Student: The target is a DUF507 family protein from a Deltaproteobacteria bacterium: MVRPMRVPESSCQHIADRMLTVLSEKNLIRLRGERKSLVDKVTATLLDNFRQEEVIEKDAERLADEHLRSAPGGVDRRRVVQMIKQRLAEERRFAL
The starting design is a 69-residue minibinder: QKLSKKQYKKIAKGFDKALEENQGEEFEFTEEEVKELMKELKKEFPGISTKTLIKALIALAEVLKDYLQ

Folding the sequences together gives this model.
């Protein structure tokens, strides 16, 4: 079973491949035989984006757990994680 | 869910650059064309979130811009 929070590289490759195919079918681009190189570059860029978001998520969860250790009752952990995640993304200039 | 106006413009500019260099013609890639592409991707990948598909479109635009320098 594939975990929803970790996008595999094969999914990124498939998405990249289909995007370029749709663009070609609609006559929006015309590739000159470097399709595989372009697919690989888009795949890598997309995968790197997901991996960076995973790092931000893990850091936000750790900081949320540290915060909640001193104020356990009545605080929604999920909301705290999202608040910290948004802040970390802003600090690191990462678009969530 | 929805791309922001700024994101649509960024993606459109990336595609415009690729179209100019791949086709030898100047051509403006429009926000409406990005919306149509998003519709096609959602049909192809119904189990993939809109957020993921948006990130994929942005990645494509960034690579196309750099690829053609």
């Amino acid at each position: 079973m594939v975990r929803p929070m970790r996008v595999p590289e094969s999914s990124c490759q498939h998405i990249a491949d289909r995007m370029l195919t749709v663009l070609s079918e609609k006559n929006l681009i015309r590739l000159r035989g470097e399709r595989k190189s372009l697919v690989d570059k888009v795949t890598a860029t997309l995968l790197d984006n997901f991996r960076q978001e995973e790092v931000i998520e893990k850091d936000a969860e750790r900081l949320a757990d540290e915060h909640l250790r001193s104020a356990p009752g009545g605080v929604d952990r999920r909301r705290v994680v999202q608040m910290i995640k948004q802040r970390l993304a802003e600090e690191r200039r990462f678009a969530l | 869910q929805k791309l922001s106006k700024k994101q649509y413009k960024k993606i459109a500019k990336g595609f415009d650059k690729a179209l100019e260099e791949n086709q030898g013609e100047e051509f403006e890639f429009t926000e409406e064309e990005v919306k149509e592409l998003m519709k096609e991707l959602k049909k192809e990948f119904p189990g993939i979130s809109t957020k993921t598909l948006i990130k994929a479109l942005i990645a494509l635009a960034e690579v196309l811009k750099d690829y053609l320098q």
Where do they meet?

Tutor: The binder's second and third helices lie against a largely hydrophobic, helical face of the target that includes Ile15, Met19, Leu23, Val42 and Leu46. Around it are the target's charged Arg18, Lys26 and Glu53, and a loop carrying Leu28 and Ile29. All structures and outcomes here are computed predictions, with no lab measurement behind them.

Student: What happens with Ala56 to Val plus Ala59 to Gly? Both sit in binder helix 3, touching the target's Leu46, with Ala56 also on Met19 and Ala59 on Thr45.

Tutor: That mutant is predicted to bind worse, and its placement is too uncertain to read contacts. Valine may crowd a tight spot, or glycine may loosen the helix.

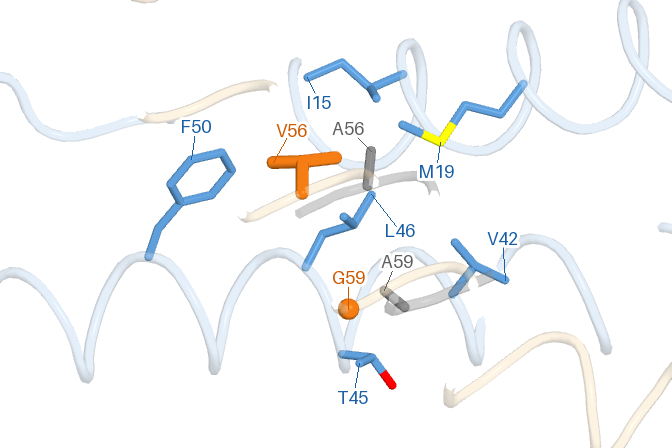
Ala56 to Val and Ala59 to Gly near target Met19, Thr45 and Leu46, with old side chains gray, new ones orange and target residues blue. Dashes in these pictures mark polar contacts in a single prediction; the discussion ignores those that don't recur across predictions.

Student: And Leu60 to Pro? That helix 3 leucine rests against the target's Met19, Leu20 and Val42.

Tutor: Predicted binding is greatly reduced, with no reliable bound arrangement. Proline cannot donate the backbone hydrogen bond a helix needs, so it probably distorts helix 3 while removing a central hydrophobic contact.

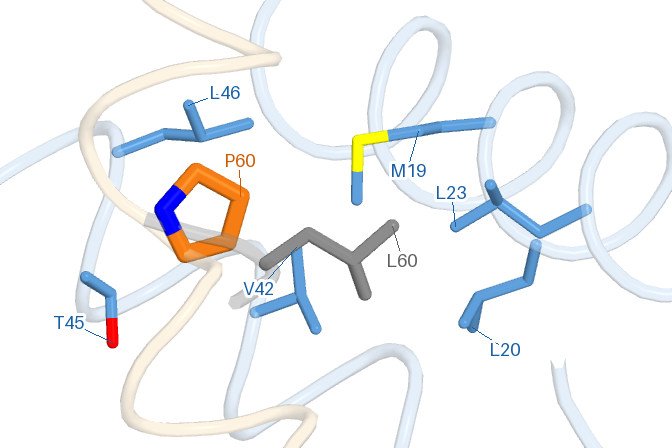
Leu60 to Pro beside target Met19, Leu20 and Val42.

Student: Glu44, in binder helix 2, forms a salt bridge with the target's Arg18. What about Glu44 to Thr?

Tutor: Predicted binding is essentially unchanged. Threonine lies against Arg18 without pairing charges, suggesting that the glutamate's bridge contributes little. We keep the starting design.

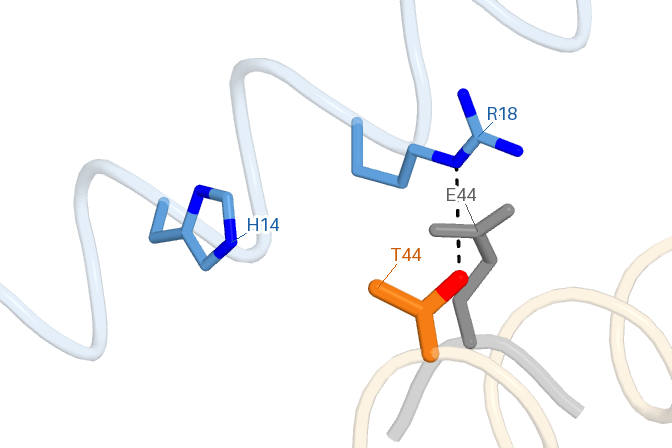
Glu44 to Thr with target His14 and Arg18.

Student: Next are Val63 to Phe and Tyr67 to Lys, in helix 3. Val63 touches the target's Lys41 and Val42, while Tyr67 meets Leu38 and hydrogen-bonds to Glu34.

Tutor: Together they are expected to hurt, and the binder has no dependable position. Phenylalanine may fit poorly, or lysine may be a weak substitute for the ring against Leu38.

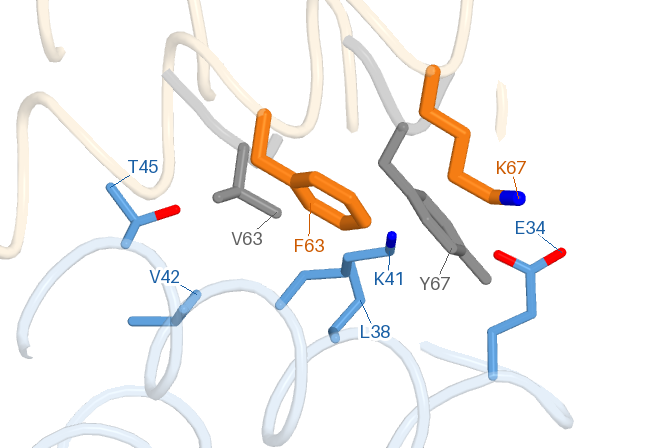
Val63 to Phe and Tyr67 to Lys near target Glu34, Leu38, Lys41 and Val42.

Student: How about Ala56 to Trp with Val63 to Ile? The alanine faces the target's Met19 and Leu46, the valine its Lys41 and Val42.

Tutor: This mutant comes out behind in the prediction, again without trustworthy contacts. Both mutants that enlarge position 56 fare worse, hinting at limited room, though each carries a second mutation.

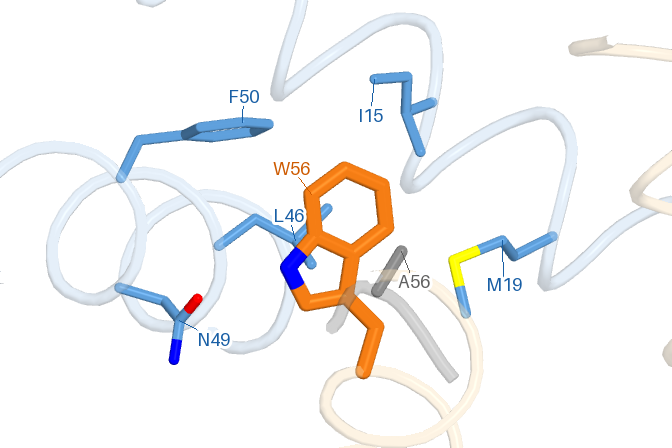
Ala56 to Trp near target Ile15, Met19 and Leu46.

Student: What does Glu40 to Tyr do? This helix 2 glutamate leans on the target's Val22 and Lys26.

Tutor: It comes out level in the prediction, so we leave it aside. Tyrosine keeps the Val22 contact and hydrogen-bonds to Arg18, apparently an even trade.

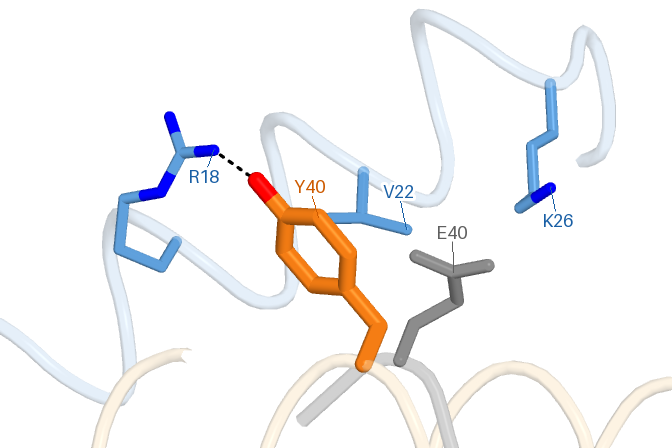
Glu40 to Tyr among target Arg18, Val22 and Lys26.

Student: And Glu44 to Asp, shortening the side chain that pairs with the target's Arg18?

Tutor: It is predicted to bind far better and becomes the best design so far. Aspartate both keeps the salt bridge and nestles against Arg18, and the binder's Glu40 now bridges to that arginine too. Glutamate offers the charge and threonine the close contact, so the gain may come from a short acid providing both.

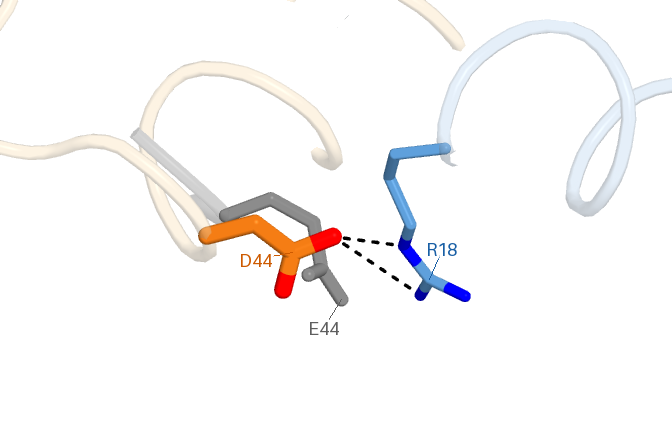
Glu44 to Asp beside target Arg18.

Student: Building on that, what about Leu19 to Ala with Tyr67 to Phe? Leu19, in binder helix 1, touches the target's Leu28 and Ile29, and Tyr67 lies on its Leu38.

Tutor: The pair is expected to reduce affinity. Phenylalanine still meets Leu38 and adds Lys41, but alanine only grazes Leu28. Thinner packing on the loop is a plausible cause, though the missing tyrosine hydroxyl could also matter.

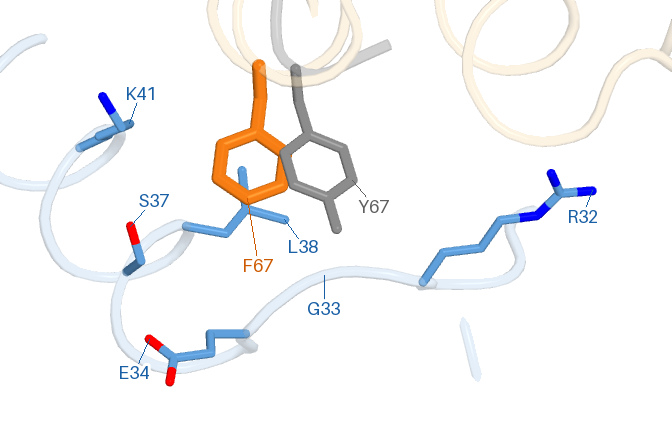
Tyr67 to Phe near target Ser37, Leu38 and Lys41.

Student: What if the leucine on that Leu28 and Ile29 patch changes alone, Leu19 to Met?

Tutor: Predicted binding stays about the same, and leucine remains. Methionine reaches both target residues, so a similarly sized hydrophobic side chain seems to serve equally well.

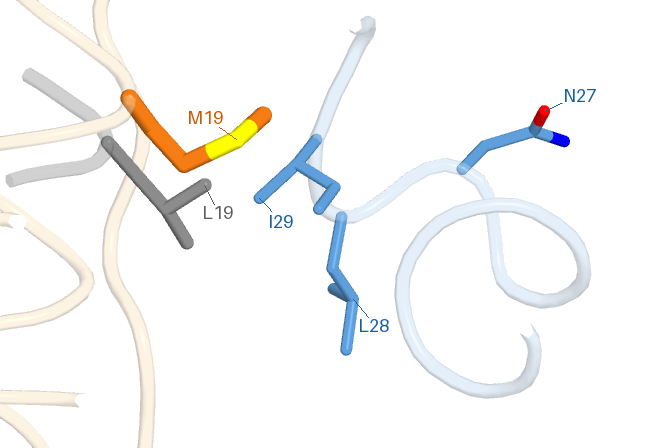
Leu19 to Met with target Leu28 and Ile29.

Student: Now Thr52 to Val and Val63 to His, both in helix 3. Thr52 sits against the target's Phe50, and Val63 against its Lys41 and Val42.

Tutor: Predicted binding is improved, and both join the best design so far. Val52 touches Val7 as well as Phe50, a hydrophobic setting that should suit a methyl in place of a hydroxyl. His63 keeps the old contacts and adds a hydrogen bond to Thr45, which phenylalanine and isoleucine side chains cannot make. Either mutation could be responsible.

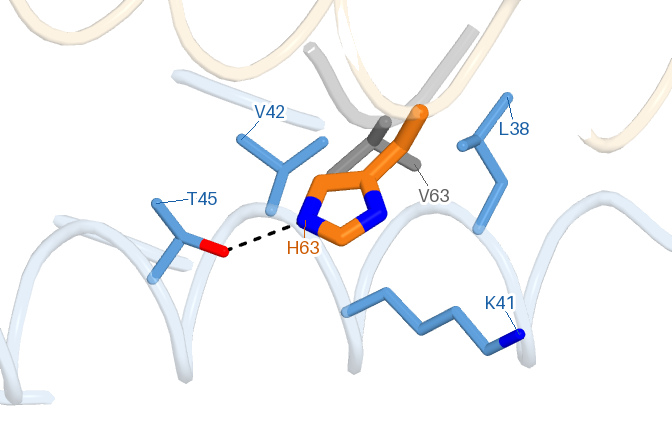
Val63 to His near target Lys41, Val42 and Thr45.

Student: What about Lys2 to Pro, in the binder's opening loop, which has no lasting contact with the target?

Tutor: The prediction shows no real change, so it is not kept. Proline makes no stable contact either, and is probably tolerated because there is no helix here to break.

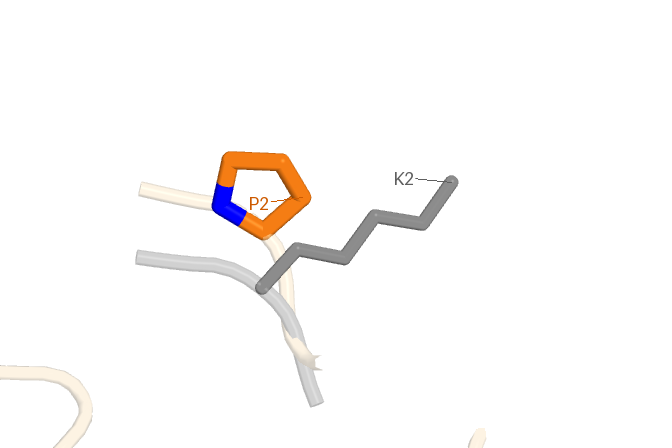
Lys2 to Pro, with no target residue close enough to draw.

Student: And Glu33 to Asn, where binder helix 2 touches the target's Leu28?

Tutor: That is expected to enhance affinity, and it is carried forward. Asparagine still touches Leu28, while the binder's Leu37 gains contact with Met19 and its Glu40 with Val22. A shorter, neutral residue may let the helix settle better on this hydrophobic surface.

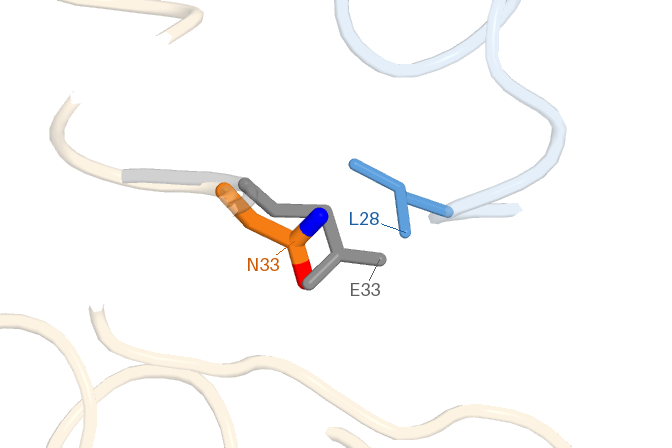
Glu33 to Asn beside target Leu28.

Student: How do Leu64 to Trp and Gln69 to Asp fare? Leu64, in helix 3, only brushes the target's Ile29, Leu31 and Leu38, and the terminal Gln69 just reaches its Arg32.

Tutor: The mutant is predicted to bind much worse. Tryptophan presses against those same hydrophobic residues, but Asp69 holds no lasting contact, and the binder's Leu37 loses Met19. The bulky ring may push the binder out of position, though the aspartate could share the blame.

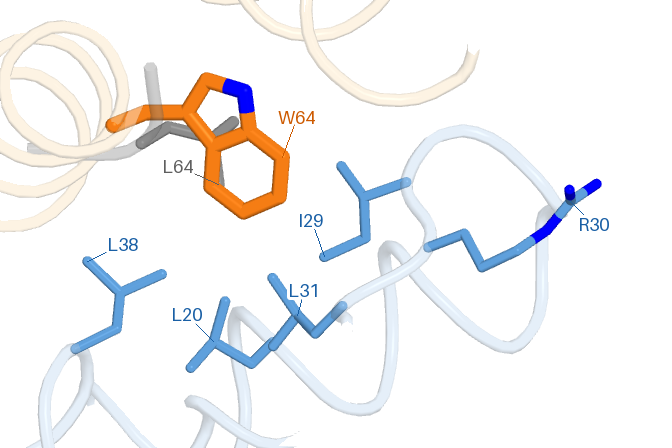
Leu64 to Trp among target Ile29, Leu31 and Leu38.

Student: What about Asn22 to Ser in helix 1 with Ile54 to Val in helix 3? Neither position consistently touches the target.

Tutor: They come out ahead in the prediction, and both enter the best design so far. The new residues make no lasting target contact either, so the contacts do not explain the gain. An effect on the binder's own fold is possible.

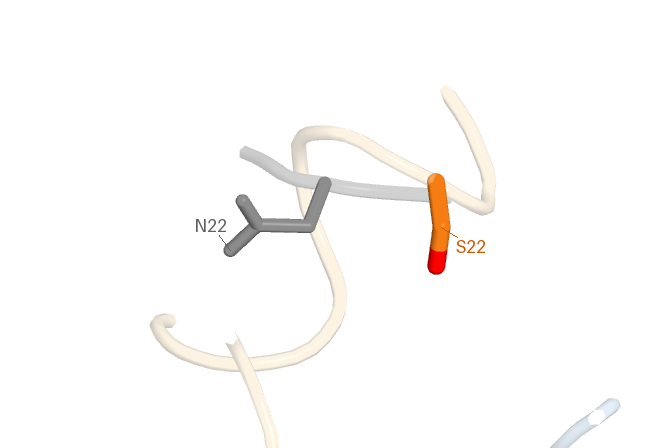
Asn22 to Ser, with no target residue close enough to draw.

Student: And Leu57 to Ile, at a helix 3 position resting on the target's Met19?

Tutor: It is expected to hurt. Isoleucine still touches Met19, but the binder's Leu37 loses Leu23, and its Gln23 loses a hydrogen bond to the backbone of Leu28. Branching closer to the backbone may shift how the helices pack.

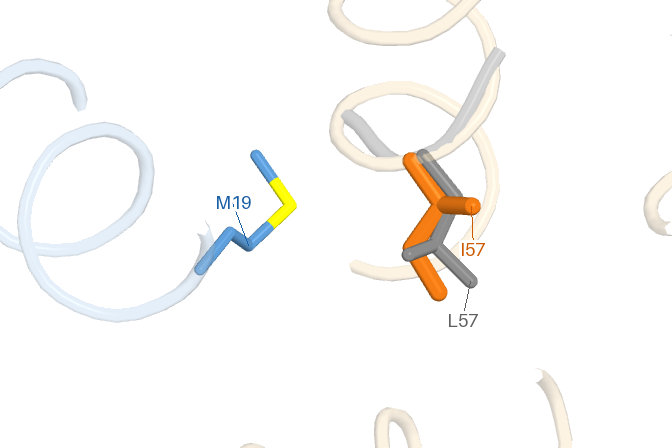
Leu57 to Ile beside target Met19.

Student: What of Gln1 to Ser with Glu28 to Val, both at binder loop positions without regular target contact?

Tutor: Predicted binding is reduced. Neither new residue engages the target, leaving the cause unclear, although the binder's Gln23 again loses its hydrogen bond to the target's Leu28.

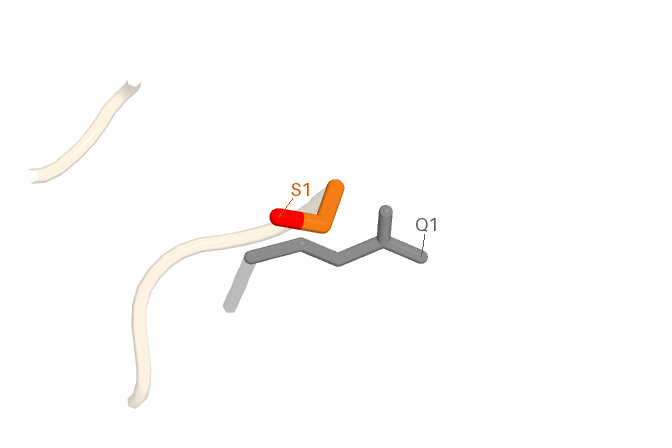
Gln1 to Ser, with no target residue close enough to draw.

Student: And Leu19 to His? At this stage the leucine only skims the target's Leu28 and Ile29.

Tutor: It comes out behind in the prediction. Histidine hydrogen-bonds to the backbone of Leu28, but the binder's Gln23 loses its own bond there, so one merely replaces the other. Taken with the alanine and methionine mutants, this suggests that position 19 prefers a medium-sized hydrophobic residue.

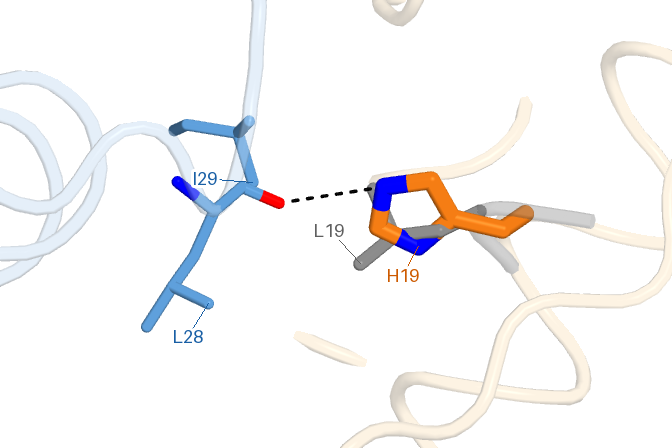
Leu19 to His with target Leu28 and Ile29.

Student: Which design is best overall?

Tutor: The one combining Asn22 to Ser, Glu33 to Asn, Glu44 to Asp, Thr52 to Val, Ile54 to Val and Val63 to His. It is predicted to bind far better than the start, with a confidently modelled interface.
Its sequence is: QKLSKKQYKKIAKGFDKALEESQGEEFEFTEENVKELMKELKKDFPGISTKVLVKALIALAEHLKDYLQ

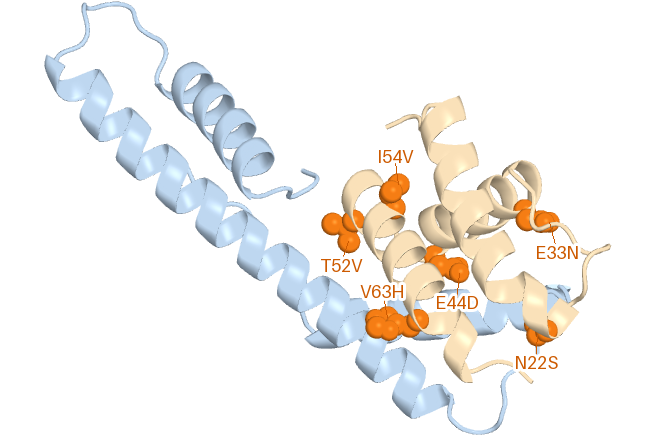
The whole final complex, with the target pale blue, the binder pale orange and side chains that differ from the start as orange spheres.

Student: So what does this target want from a binder?

Tutor: The predictions favor a hydrophobic center on an unbroken helix 3. The binder's Leu57 and Leu60 cover the target's Met19, with alanines at 56 and 59 where room appears tight. From helix 2 and the following loop, the binder's Leu37, Leu41 and Phe45 extend that cover across the target's Leu23, Met19 and Ile15.

At the edges, the clearest preference is for a short acid at binder position 44, joining Glu40 on the target's Arg18. The predictions also favor neutral Asn33 by the target's Leu28, leucine or methionine at 19, and, as a pair, Val52 on the target's Phe50 with His63 bonding to its Thr45. Keeping Gln23's hydrogen bond to the target loop may matter too.

They argue against proline at 60, isoleucine at 57 and histidine at 19. Less certainly, because these come only in pairs, they suggest avoiding larger residues at 56, glycine at 59, tryptophan at 64 and the loss of Tyr67.